# Mutating a nanobody against small nuclear ribonucleoprotein E

The target is small nuclear ribonucleoprotein E from flatworms (Platyhelminthes), a subunit of the spliceosomal Sm ring. The site spans a helix, neighboring strands and a loop.

Target sequence: MIRRAFSHITRIDFHSVYRVYQSKARVQIWLYEQTNLRIEGIIIGFDEYMNLVLGDACERHMKSGAKRPLGRILLKGETITLVQAC

Starting nanobody: QVQLVESGGGLVQAGGSLRLSCAASGFTFSEYIMGWYRQAPGKQRELVAAITGRGRTIYADFVEGRFTISRGNAKNTVYLQMNSLSVEDTAVYYCATSPFIPPAEDWDYWGQGTQVTVSS

The predicted pose of the binder on its target:
Amino acid sequence: MIRRAFSHITRIDFHSVYRVYQSKARVQIWLYEQTNLRIEGIIIGFDEYMNLVLGDACERHMKSGAKRPLGRILLKGETITLVQAC
Amino acid sequence: QVQLVESGGGLVQAGGSLRLSCAASGFTFSEYIMGWYRQAPGKQRELVAAITGRGRTIYADFVEGRFTISRGNAKNTVYLQMNSLSVEDTAVYYCATSPFIPPAEDWDYWGQGTQVTVSS
Repeated sequence: MIRRAFSHITRIDFHSVYRVYQSKARVQIWLYEQTNLRIEGIIIGFDEYMNLVLGDACERHMKSGAKRPLGRILLKGETITLVQAC
Repeated sequence: QVQLVESGGGLVQAGGSLRLSCAASGFTFSEYIMGWYRQAPGKQRELVAAITGRGRTIYADFVEGRFTISRGNAKNTVYLQMNSLSVEDTAVYYCATSPFIPPAEDWDYWGQGTQVTVSS
């Protein structure tokens, strides 16, 4: 559920991405139709289509908690369901 | 060859207004994000405002509603309307472009800058 009682970031707009980008906070990215894997990283670039460039990125496997480093990646906005500050 | 040419800077009294322009060439203007940065002597370059190809805008907190970024895609030009200027706005103002909004040092192309000086 994207929104229930409270939410930090769900499906976000361009201005909200800018605020997260400014904060340099590490984020967890929820992927479309994927419940077992999320991407973590720091937003170091973005555009109006919510495509994100992430630095220090990793895969986070939700069941095991395992982390697999990815370095710098581009995530297409169409694959992103939610962006949540860690 | 990408070129960004700023104009419209100058000397203005506190409380006054200036309109900066940045003429762009050498790329598909409507597909790029345009930004205005400023740098005062001895300070780091800081974002003032940015505008996307579809017209979405962001502003630095210090702008406080005083500046407006806009773009004329038919003229390949981005503008910065600066109102209620104060001495703290004195800086060289730079136009920049990139397909994404990156950290300050990572914008793809920069103009030469135009000086804005606000006197009290």

Residues are numbered sequentially along each chain, without antibody conventions. The nanobody meets the site mainly through its CDR2 and CDR3 loops. All structures and outcomes here are computed predictions about the interface, not measurements. Each mutant is compared with the parent sequence, the best design so far.

## Isoleucine 101 to phenylalanine

What does an aromatic ring do at this CDR3 position? It is predicted to strengthen binding, and the mutant becomes the parent sequence. Phe101 keeps isoleucine's contacts with target Phe14 and Phe46, including the backbone hydrogen bond to Phe46, and adds target Tyr21. Several contacts shift elsewhere, but fuller aromatic packing plausibly explains the gain.

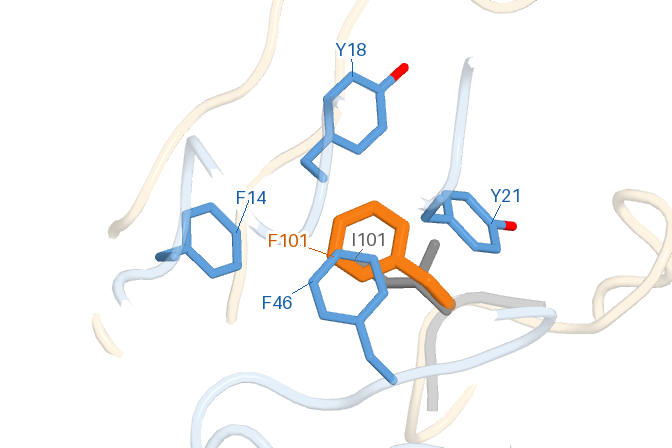
Isoleucine 101 (gray) to phenylalanine (orange), with target Phe14, Tyr18, Tyr21 and Phe46 in blue. Dashes in these pictures mark polar contacts in a single prediction; only those that persist from model to model count as bonds in the text.

## Threonine 52 to leucine

Can leucine replace this CDR2 threonine? The mutant ranks far worse, with no reliably modelled complex. Thr52 touches target Phe14 and hydrogen-bonds to target Glu48, so the missing hydroxyl, the added bulk or both may be responsible.

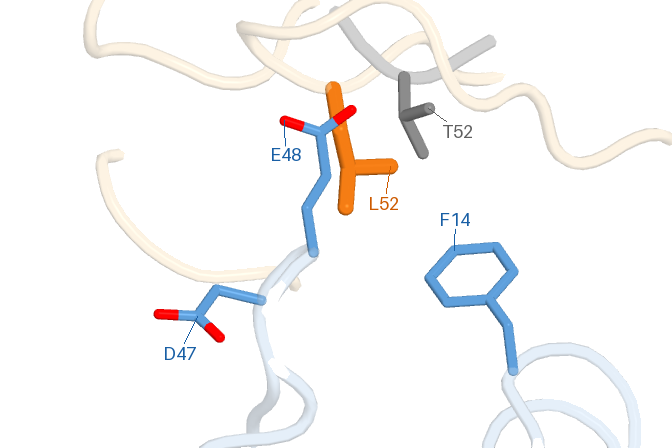
Threonine 52 to leucine, beside target Phe14, Asp47 and Glu48.

## Phenylalanine 101 to proline, proline 103 to tyrosine

How do these CDR3 mutations fare together? They bring a large predicted loss and leave the nanobody's placement uncertain. Proline cannot donate a backbone hydrogen bond and may disrupt pairing with target Phe46, while tyrosine may crowd target Ile44. Their effects cannot be separated.

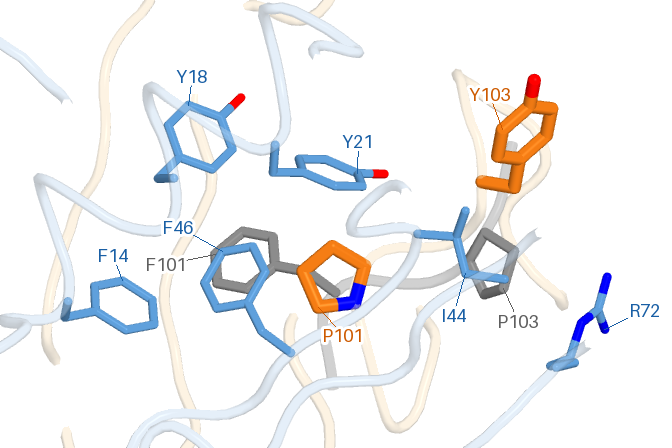
Phenylalanine 101 to proline and proline 103 to tyrosine, near target Tyr21, Ile44 and Phe46.

## Phenylalanine 100 to tryptophan

What follows from enlarging this ring? Binding is predicted to weaken. The side chain trades target Asp47 for Gly45 and Val53, and nanobody Phe101 loses target Phe14. The larger ring may displace the loop, outweighing contacts gained elsewhere.

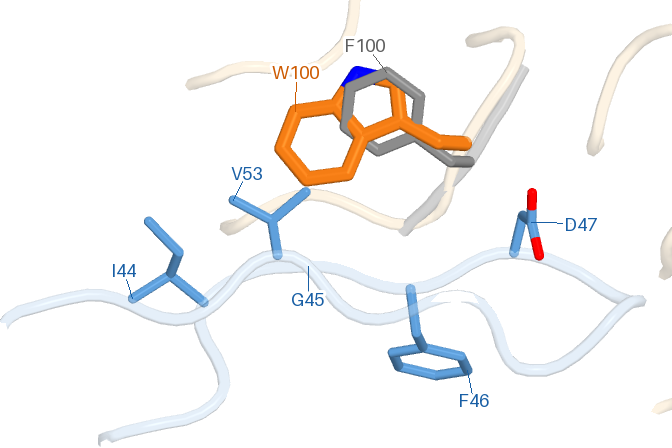
Phenylalanine 100 to tryptophan, with target Gly45, Asp47 and Val53.

## Arginine 54 to lysine

Does the choice of basic residue matter here? The ranking is essentially unchanged, so the parent sequence stays. Both residues lie against target Glu48 and Tyr49 and bond to Glu48 through their backbone.

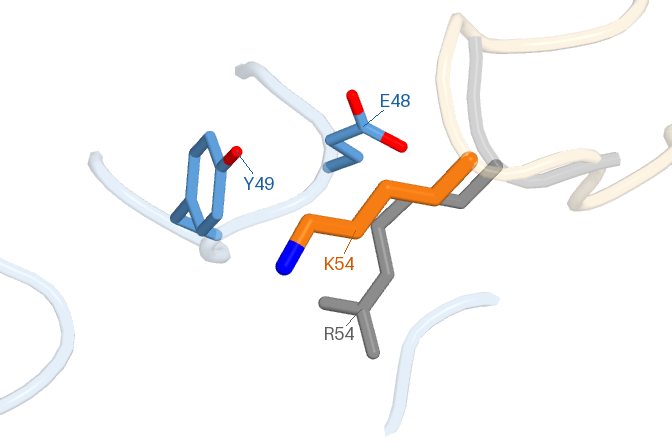
Arginine 54 to lysine, beside target Glu48 and Tyr49.

## Glycine 53 to tyrosine

What if this CDR2 glycine acquires a ring? The mutant ranks worse. Glycine only grazes target Glu48, whereas tyrosine packs against and hydrogen-bonds to both Glu48 and Tyr49. These contacts do not explain the loss; the turn may need glycine's flexibility.

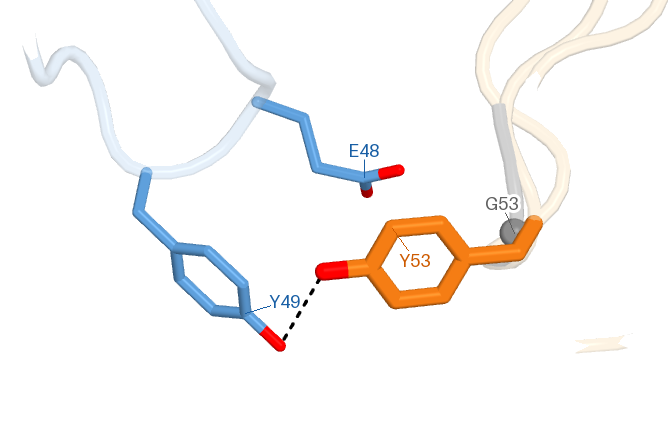
Glycine 53 to tyrosine, beside target Glu48 and Tyr49.

## Arginine 54 to lysine, isoleucine 58 to alanine

What happens when the lysine comes with a smaller residue 58? The pair is predicted to weaken binding. Lysine alone is neutral, which implicates alanine. It still touches target Phe14 and Tyr18 but probably covers them less fully, and nanobody Thr57 loses its backbone bond to target His15.

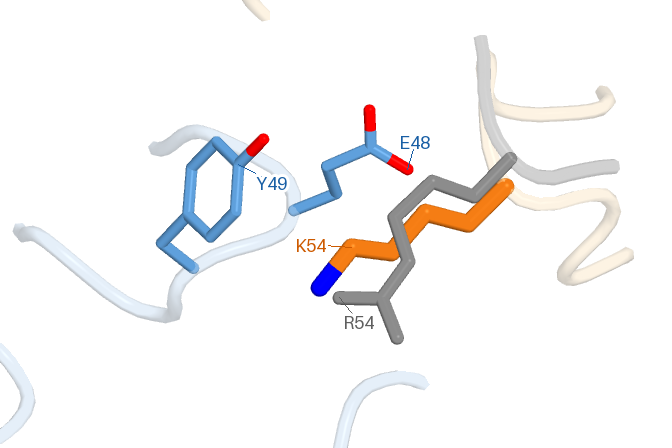
Arginine 54 to lysine, with target Glu48 and Tyr49.

## Threonine 52 to leucine, arginine 56 to asparagine

Does leucine fare differently alongside asparagine? The predicted loss is again large, and no convincing complex emerges. Both original residues touch target Phe14, but leucine alone produces such a loss, so asparagine's effect is unknown.

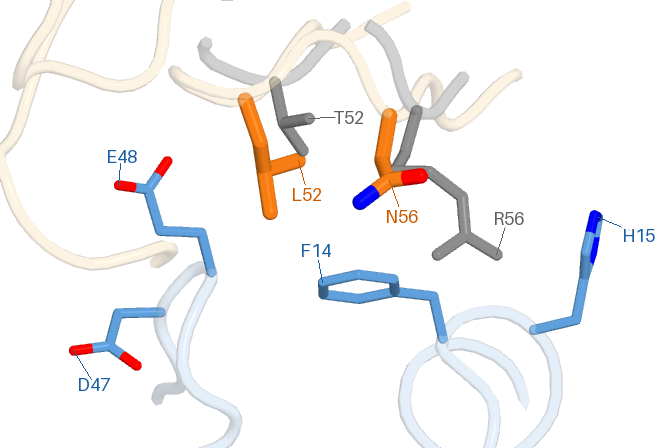
Threonine 52 to leucine and arginine 56 to asparagine, near target Phe14, His15 and Glu48.

## Proline 103 to isoleucine

Can another nonpolar residue stand in for this proline? Isoleucine ranks far worse, without a dependable binding mode. Pro103 rests against target Ile44, and its ring may also hold CDR3 in shape.

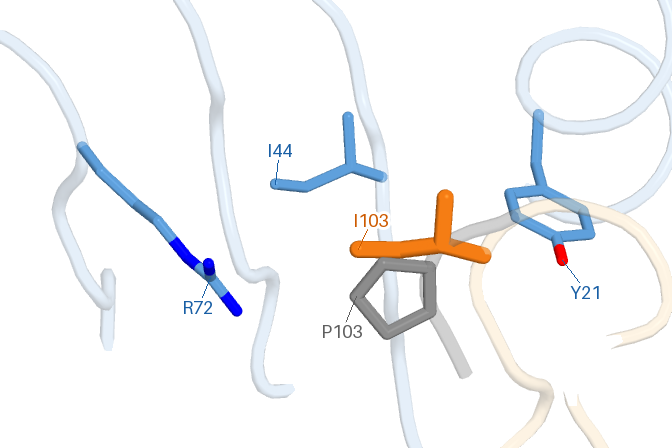
Proline 103 to isoleucine, near target Tyr21, Ile44 and Arg72.

## Arginine 56 to serine

What does shortening this side chain do? It gives a predicted loss. Serine still meets target Phe14, but probably offers less surface than arginine's long chain. Despite new contacts elsewhere, nanobody Thr57 and Phe101 lose target His15 and Phe14, respectively.

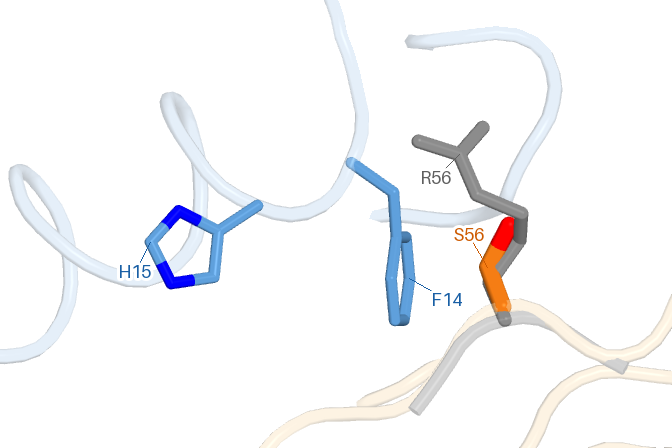
Arginine 56 to serine, beside target Phe14 and His15.

## Phenylalanine 100 to tyrosine

How does an added hydroxyl affect this ring? Binding is expected to weaken. Contact with target Asp47 persists, while nanobody Asp61 gains a salt bridge to target Arg19 and the bond to target His15 disappears. The cause is unclear, though partly burying a hydroxyl can be costly.

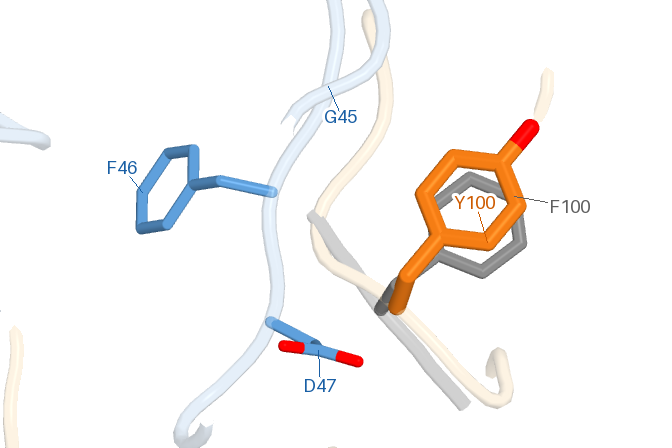
Phenylalanine 100 to tyrosine, with target Gly45, Phe46 and Asp47.

## Threonine 52 to lysine, proline 99 to tyrosine

Do a positive charge and a ring suit the site's acidic edge? The mutant ranks far worse and cannot be placed reliably. Lysine may not fit where threonine bonds to target Glu48, and replacing Pro99, which only brushes target Asp47, may reshape CDR3.

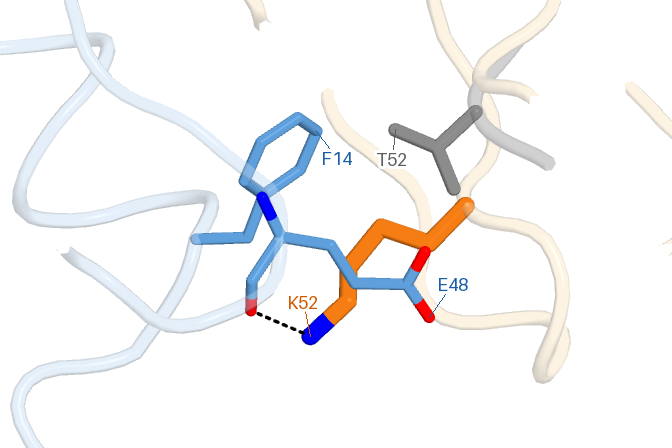
Threonine 52 to lysine, beside target Phe14 and Glu48.

## Threonine 57 to glutamine, isoleucine 58 to glutamine

What do adjacent glutamines offer CDR2? Together they rank worse. Gln57 loses the backbone bond to target His15, while Gln58 gains a hydrogen bond to that histidine and still touches target Phe14 and Tyr18. An amide may suit those rings poorly, though either mutation could be responsible.

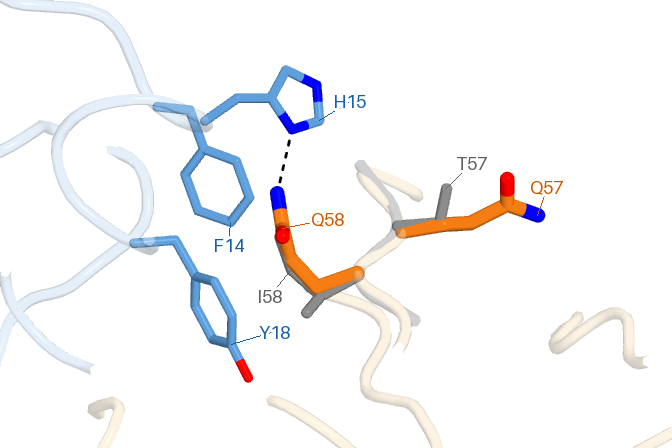
Threonine 57 and isoleucine 58 to glutamine, with target Phe14, His15 and Tyr18.

## Threonine 52 to asparagine, proline 103 to tyrosine

What comes of changing both loops this way? A large predicted loss follows, with no trustworthy model of the complex. The mutations could disturb the bond to target Glu48, the packing against target Ile44, or both.

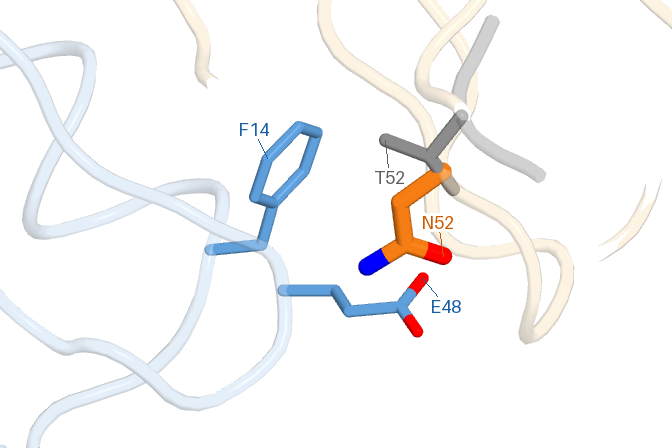
Threonine 52 to asparagine, near target Phe14 and Glu48.

## Threonine 52 to asparagine

How does asparagine fare alone? It too ranks far worse, leaving the complex unresolved. Polarity is apparently insufficient: threonine's compact shape and hydroxyl position probably both matter between target Phe14 and Glu48.

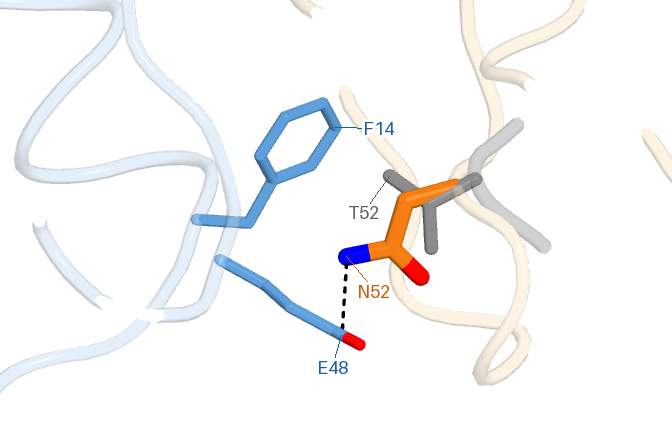
Threonine 52 to asparagine, beside target Phe14 and Glu48.

## Proline 102 to glutamine

What if this CDR3 proline becomes flexible and polar? The result is a predicted gain, carried forward in the parent sequence. Proline's backbone bond to target Tyr21 goes, and glutamine only skims the surface. Nanobody Ile58 and Phe100 gain target Phe46, and Phe100 also reaches target Val53, although contacts with target Phe14 and Ile44 are lost. The benefit may come from letting neighbors repack.

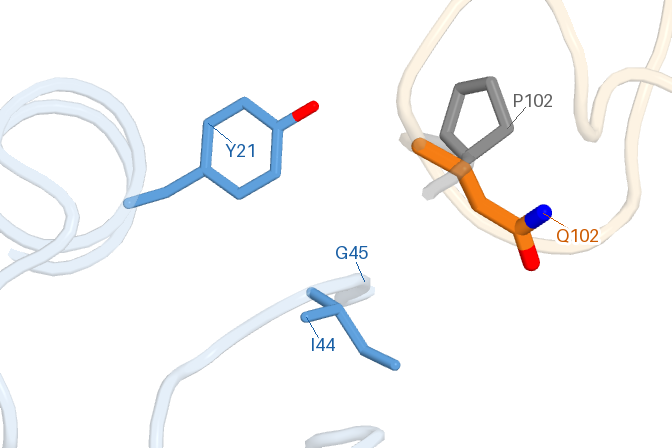
Proline 102 to glutamine, near target Tyr21, Ile44 and Gly45.

## Isoleucine 58 to lysine

Does a charge suit this position? It is predicted to weaken binding greatly. Lysine keeps target Phe14 and Tyr18 and hydrogen-bonds to target His15, but loses target Phe46. Burying a charge among aromatic rings probably costs more than the bond returns.

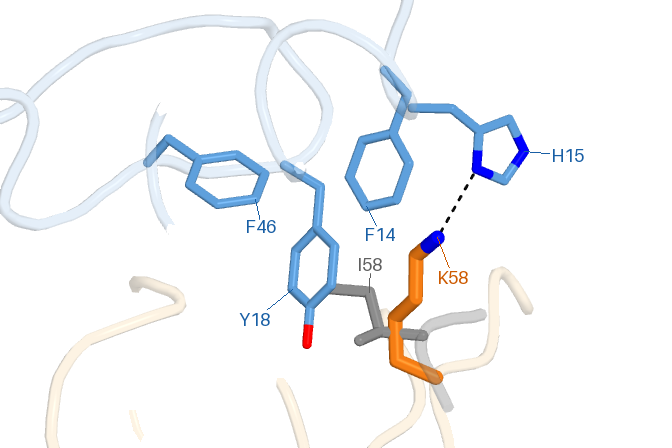
Isoleucine 58 to lysine, with target Phe14, His15, Tyr18 and Phe46.

## Arginine 54 to glycine, phenylalanine 101 to isoleucine

What results from removing one side chain and restoring another? The pair ranks better and is kept. Gly54 gives up packing against target Glu48 and Tyr49 but retains its backbone bond to Glu48. Ile101 matches phenylalanine's current contacts with target Tyr18, Tyr21 and Phe46. The contacts do not explain the gain, and neither mutation can be credited alone.

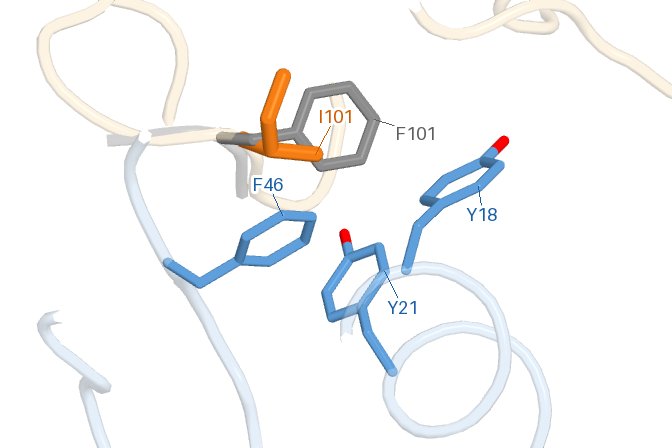
Phenylalanine 101 to isoleucine, with target Tyr18, Tyr21 and Phe46.

## What this target wants from a binder

This last mutant is the best overall and ranks far better than the start. Its net mutations are arginine 54 to glycine and proline 102 to glutamine.

Final nanobody: QVQLVESGGGLVQAGGSLRLSCAASGFTFSEYIMGWYRQAPGKQRELVAAITGGGRTIYADFVEGRFTISRGNAKNTVYLQMNSLSVEDTAVYYCATSPFIQPAEDWDYWGQGTQVTVSS

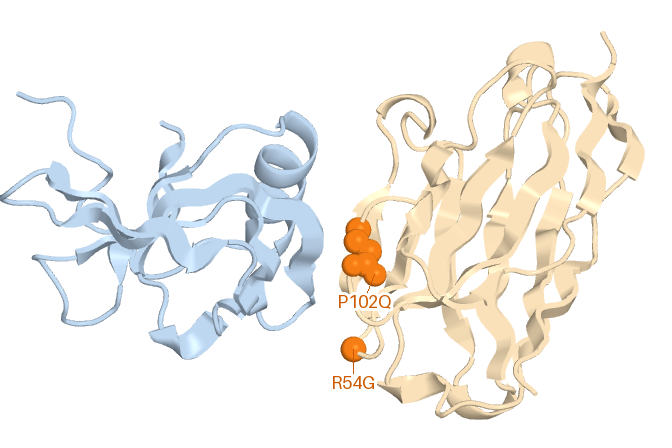
The final complex, with the target pale blue, the nanobody pale orange and side chains that differ from the start as orange spheres.

The predictions favor nonpolar cover for target Phe14, Tyr18, Tyr21 and Phe46, supplied by nanobody Ile58 and by isoleucine or phenylalanine at 101, whose backbone pairs with target Phe46. Against the target's strands, nanobody Phe100 is preferred to tyrosine or tryptophan.

Around target Glu48 and Phe14, they favor nanobody Thr52, Gly53 and Arg56, while position 54 bonds through its backbone and tolerates change. In CDR3, they favor Gln102 beside a rigid Pro103, both meeting target Tyr21 in the final model. Nanobody Asp61 adds a salt bridge to target Arg19, though its value is untested.

The predictions argue against replacing Thr52 or Pro103, or making position 58 small or charged. Extra hydrogen bonds alone are a poor guide, since several mutants gain one and still rank worse.